Engineer: A single arginine stands among the largely hydrophobic and acidic residues of this site, on a DUF2158 domain-containing protein from Bradyrhizobium. The binder is a nanobody, numbered sequentially along its chain.

Target: MELKAGDIVMLKSGGQPLTVADVKGDDVTCLWMGAEGDLFRETLPLAVLERLEEVDEDEDEDDDDEE

Starting nanobody: QWQLVESGGGLVQAGGSLRLSCTASGFLLRRFDVGWYRQTAGNEREWVALIFSGGGTNYADSVKGRFTISRDNAKNTVYLQMNSLKPEDTAVYYCTAIDFPTSRTYRRYWGQGTPVTVSS

Folding the sequences together gives this model.
Amino acid sequence: MELKAGDIVMLKSGGQPLTVADVKGDDVTCLWMGAEGDLFRETLPLAVLERLEEVDEDEDEDDDDEE
Amino acid sequence: QWQLVESGGGLVQAGGSLRLSCTASGFLLRRFDVGWYRQTAGNEREWVALIFSGGGTNYADSVKGRFTISRDNAKNTVYLQMNSLKPEDTAVYYCTAIDFPTSRTYRRYWGQGTPVTVSS
């Protein structure tokens, strides 16, 4: 799995989405906001992360053929 | 129905400053994480900065101390203040907004980009 800064991941164990800030080998620095509004920044092993699935940006269904 | 519109790009001399704007229409940007990417010809888009919907910010190492991302929810706009510009900052800058339709998915919206040229 190849990650880049700006990619969106999650722990394999679950939880909220994390944003990748930096990648150095298998050390992935991740960012997230806690429930109380705190900004967290932690370096996590690549092995505990997985990508979130991206869905299409235009899932909005109100526009085709309607007037 | 969603639009993100970047503005503020242009030609500037090295050492100069520009402020980019990203204004949303058709939705409230305050509910989104918002970021800036930049792209040079022949390369993939490079992440530059992020502001979470909760207000936290972070930056790529190449721009820390020079660029500042901020949010004005009353104007439905996110800004990128770019100071101490270098020729290597020359790129098309894209605003992106991110939401999370489910706990295991995300959706990413892009603007059309605003070009920035930094002359030496």

How should I read the outcomes?

Analyst: Every structure and binding outcome here is a computed prediction, and none is an experimental measurement. Each mutant is compared with the parent, the best design up to that point.

Engineer: What does T57K+F100Y do to the binder?

Analyst: T57 in CDR2 grazes target L39, while F100 in CDR3 rests on target I8, P17 and L52. The pair gives a predicted gain and becomes the parent. Both new side chains keep the same partners, so the contacts don't explain the improvement.

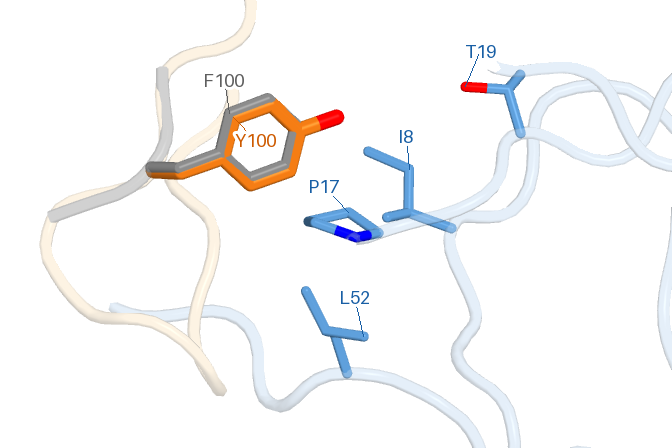
F100Y beside target I8, P17, T19 and L52, with the old side chain gray, the new one orange and target residues blue. These views use one predicted model apiece and draw its polar contacts as dashes; the text counts only contacts that most of the models share.

Engineer: And N58F+Y100F?

Analyst: N58 in CDR2 touches target L31 and hydrogen-bonds to R41, that arginine; Y100 covers target I8, P17 and L52. This mutant scores below the parent. F58 reaches target L39 but gives up the hydrogen bond, and F100 loses target I8. Either could be responsible.

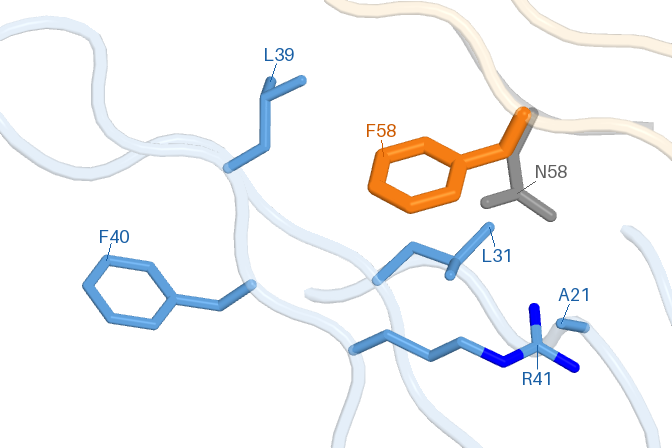
N58F with target A21, L31, L39, F40 and R41.

Engineer: What about T105S, in CDR3?

Analyst: T105 lies against target E53 and V55. The replacement is predicted to be tolerated, and the parent stays. Serine keeps only E53, suggesting that the threonine methyl contributes little.

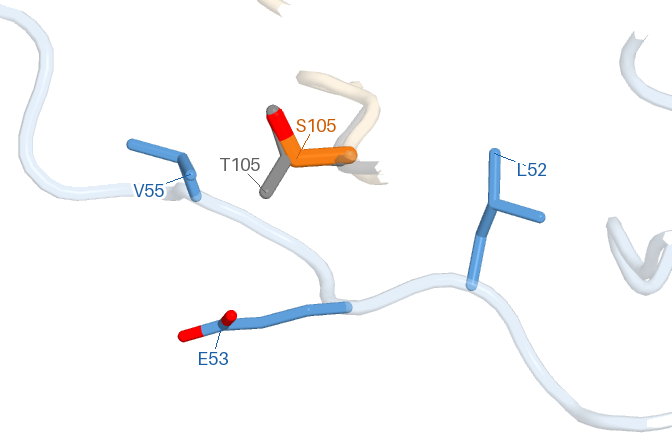
T105S with target L52, E53 and V55.

Engineer: How does G56L+R108N fare?

Analyst: G56 in CDR2 brushes target M33 and L39, and R108 in CDR3 hydrogen-bonds to the backbone of target G6. The predicted loss is large. No reliable binding arrangement emerges, so there are no new contacts to interpret.

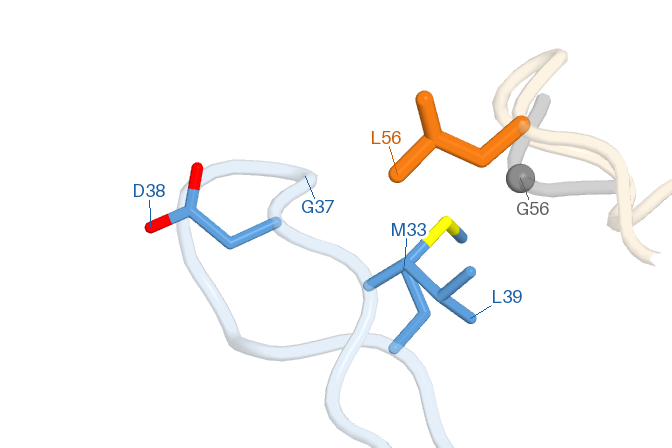
G56L with target M33, G37, D38 and L39.

Engineer: And G56H+R107N?

Analyst: Alongside that glycine, this changes R107, which lies along target V55, D56 and E57. Predicted affinity falls sharply. H56 meets target M33 and L39 and hydrogen-bonds to the G37 backbone, but binder F52 loses target W32, and N107 only skims V55. Crowding in CDR2 and lost positive charge beside an acidic stretch are both plausible causes.

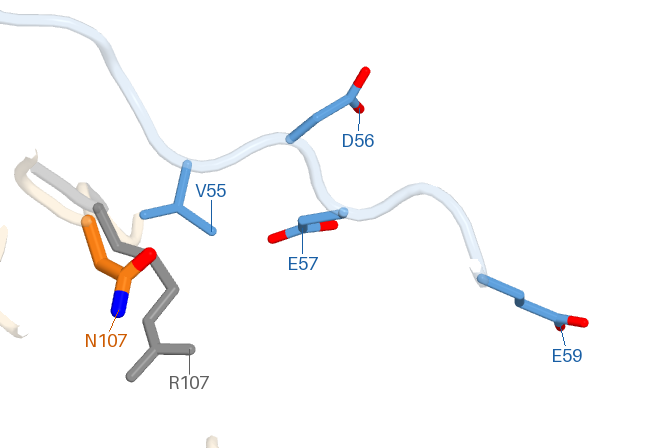
R107N with target V55, D56, E57 and E59.

Engineer: What happens with F52Q+Y100F?

Analyst: F52 in CDR2 sits on target L31, W32, M33 and L39, and Y100 on the patch around target I8. The pair is predicted to be severely damaging, with no dependable model of the complex. Polar glutamine probably suits that hydrophobic surface poorly, though its effect isn't isolated.

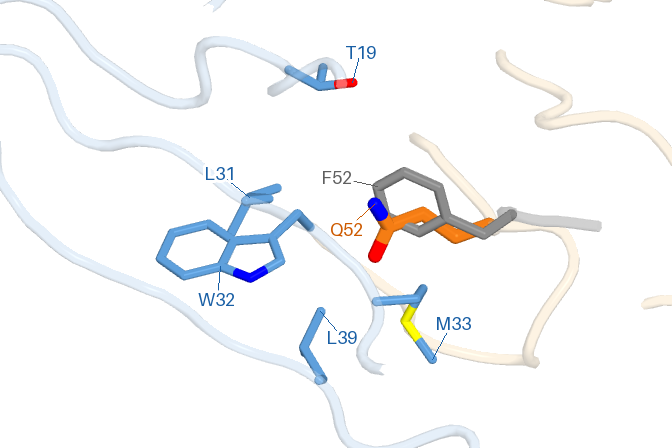
F52Q with target T19, L31, W32, M33 and L39.

Engineer: And G54A alone?

Analyst: G54 in CDR2 scarcely reaches target M33. Alanine is predicted to stabilize the complex and is carried forward. It now packs against M33, so the added methyl likely fills a small hydrophobic gap.

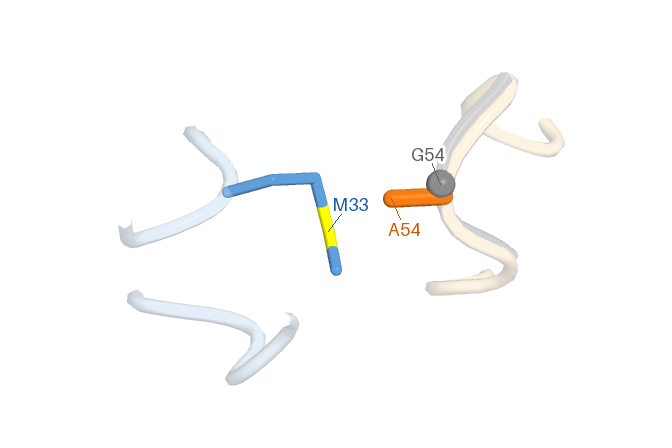
G54A with target M33.

Engineer: What does R104E+Y109N do?

Analyst: In CDR3, R104 forms a salt bridge with target E50 and a backbone hydrogen bond with E53, while Y109 leans on target E57. The mutant scores far below the parent. E104 keeps the backbone bond but loses the bridge, and N109 hardly reaches E57. Repulsion from the acidic surface, lost aromatic packing or both may account for it.

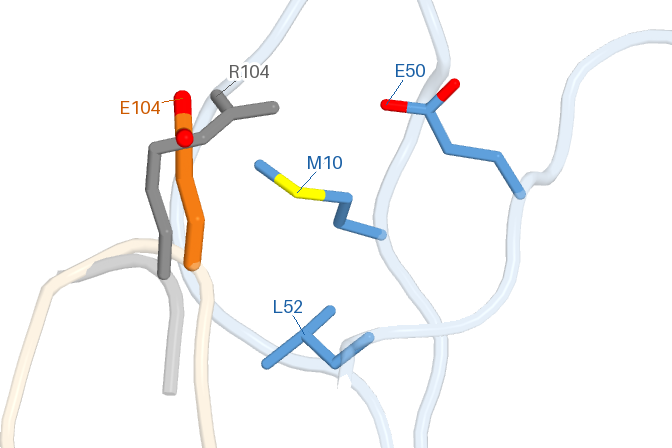
R104E with target M10, E50 and L52.

Engineer: How about R31D+N58D?

Analyst: R31 in CDR1 has no persistent target contact, and N58 hydrogen-bonds to target R41. Predicted affinity rises greatly, and both replacements enter the parent. D58 still touches target L31 and now forms a salt bridge with R41. That charge pairing is the likeliest reason, though D31, still without a steady partner, could contribute indirectly.

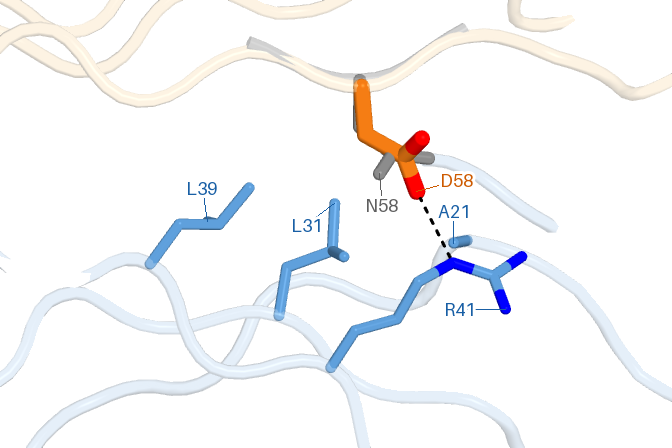
N58D with target A21, L31, L39 and R41.

Engineer: And P101A+Y106I, both in CDR3?

Analyst: P101 grazes target V55. Y106 lies across target I8, L52, E53 and E54, hydrogen-bonds to E54, and pairs its backbone with E53 and V55. The result is a predicted loss. I106 keeps the backbone pairing but loses the E53 packing and E54 bond, A101 has no lasting contact, and binder Y100 loses target I8 and L52. The aromatic ring or the rigid proline may help organize this loop.

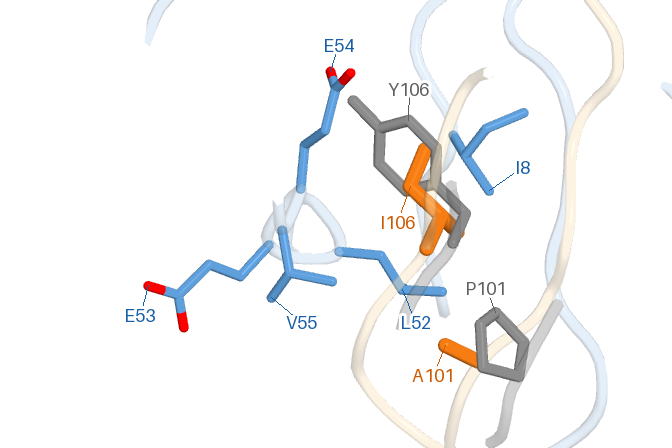
Y106I and P101A with target I8, L52, E53, E54 and V55.

Engineer: What about R104L?

Analyst: R104 holds target E50 by charge and E53 through the backbone. Predicted affinity is essentially unchanged, so the parent stays. Leucine loses both bonds but settles against target M10, and that hydrophobic contact may compensate.

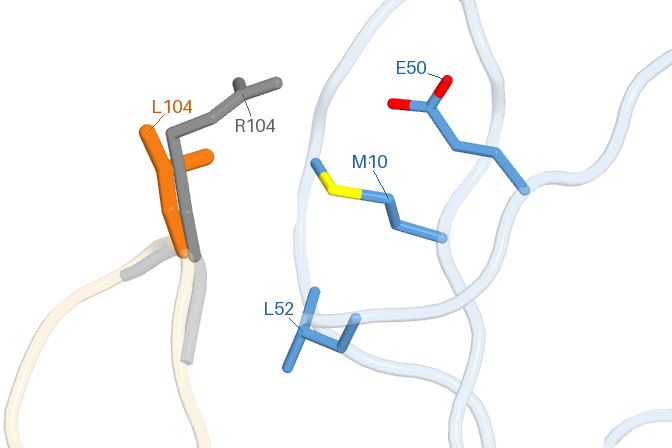
R104L with target M10, E50 and L52.

Engineer: How does G56L+T105I compare?

Analyst: G56 sits lightly by target M33 and L39, and T105 against target E53 and V55. The pair is predicted to destabilize the complex strongly. L56 presses on both its neighbors, while I105 retains only V55. Binder F52 again loses target W32, hinting that bulk at 56 disturbs its fit.

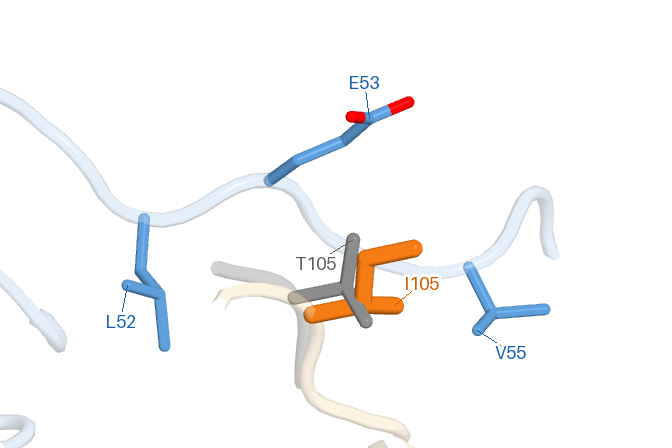
T105I with target L52, E53 and V55.

Engineer: And R104Q+R108G?

Analyst: These arginines bond to target E50 and E53, and to the target G6 backbone, respectively. The mutant scores below the parent. Those bonds vanish, leaving Q104 faintly touching target M10, L52 and E53, and G108 just reaching target E54. Apparently neither offers much packing in exchange.

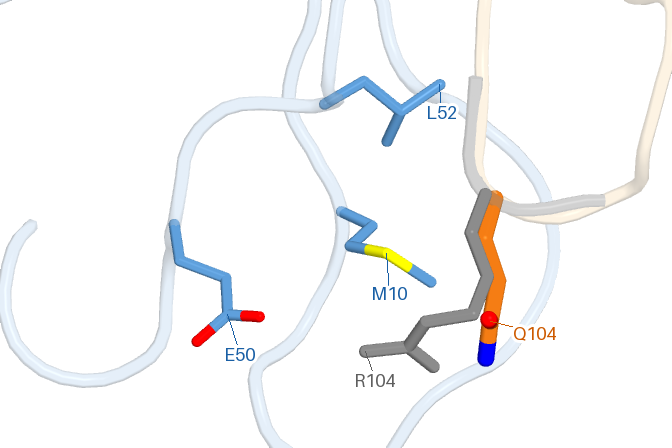
R104Q with target M10, E50 and L52.

Engineer: What comes of A54G+D58N?

Analyst: A54 contacts target M33, and D58 pairs with target R41. Reverting both brings a large predicted loss. The M33 contact fades and the salt bridge becomes a hydrogen bond. Binder D31 is still present, so it does not sustain the earlier gains by itself.

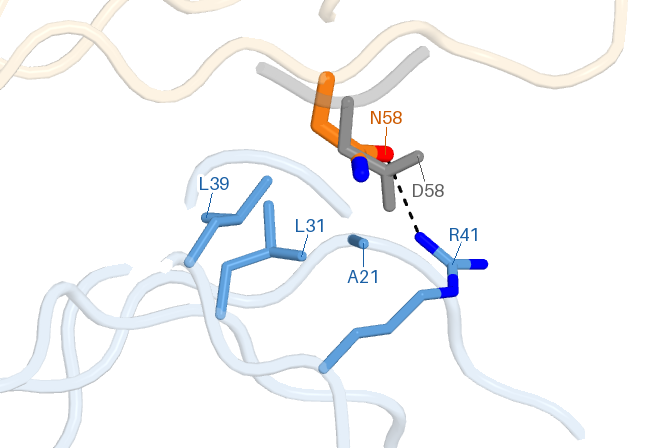
D58N with target A21, L31, L39 and R41.

Engineer: And R108L alone?

Analyst: R108 supplies the hydrogen bond to the target G6 backbone. Leucine is predicted to be damaging. It rests against target E54, but the G6 bond disappears, as does the bond from binder Y106 to E54. A long hydrogen-bond donor seems to suit this spot better.

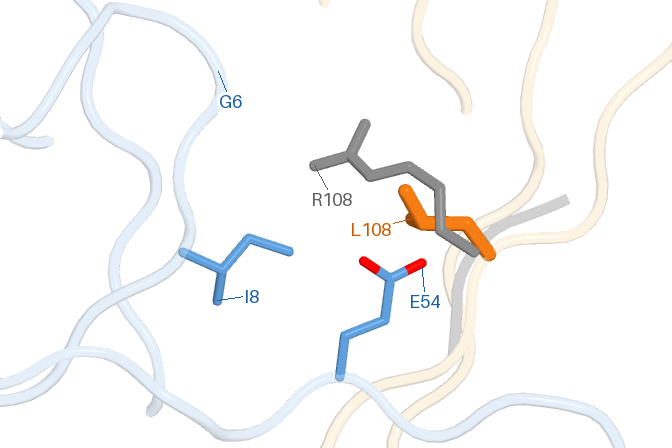
R108L with target G6, I8 and E54.

Engineer: What about K57L+Y106F?

Analyst: K57 brushes target L39, and Y106 adds a hydrogen bond with target E54 to its packing. This mutant scores about level with the parent and isn't kept. L57 remains peripheral. F106 preserves the packing and backbone pairing without the E54 bond, although binder I98 loses target I8. The hydroxyl therefore looks dispensable.

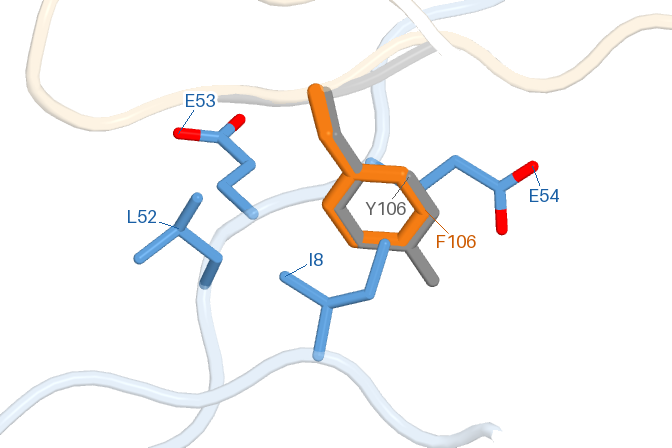
Y106F with target I8, L52, E53 and E54.

Engineer: Which design is best overall?

Analyst: The one carrying R31D+G54A+T57K+N58D+F100Y. It scores far above the start, with a confidently predicted interface.

Final nanobody: QWQLVESGGGLVQAGGSLRLSCTASGFLLRDFDVGWYRQTAGNEREWVALIFSAGGKDYADSVKGRFTISRDNAKNTVYLQMNSLKPEDTAVYYCTAIDYPTSRTYRRYWGQGTPVTVSS

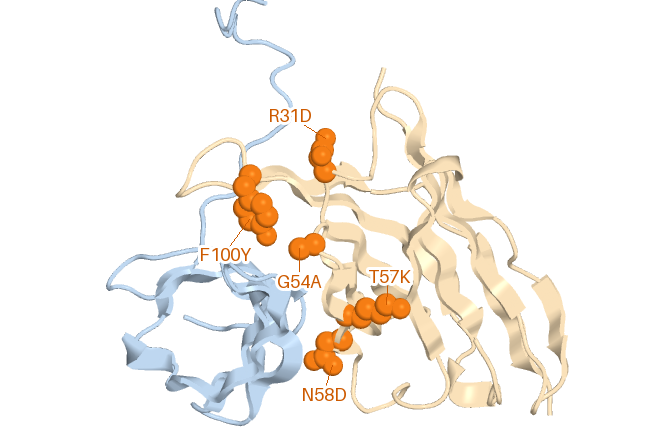
The final complex, with the target pale blue, the binder pale orange and side chains that differ from the start as orange spheres.

Engineer: So what does this target want from a binder?

Analyst: In CDR2, the predictions favor phenylalanine at 52 on the hydrophobic strand surface, alanine at 54 against target M33, and aspartate at 58 facing target R41. In CDR3, they favor aromatic rings at 100 and 106 over target I8 and L52, backbone pairing with target E53 and V55, and arginine at 108 reaching target G6. Binder framework residues Y37, E44 and W47 also make contact but are never varied. There is latitude for leucine at 57 or 104 and serine at 105.

The predictions disfavor replacing R108. They also argue against bulk at binder position 56, glutamine at 52, an acid at 104, and asparagine at 107 or 109 beside the target's acidic tail, though each of those warnings rests on paired replacements.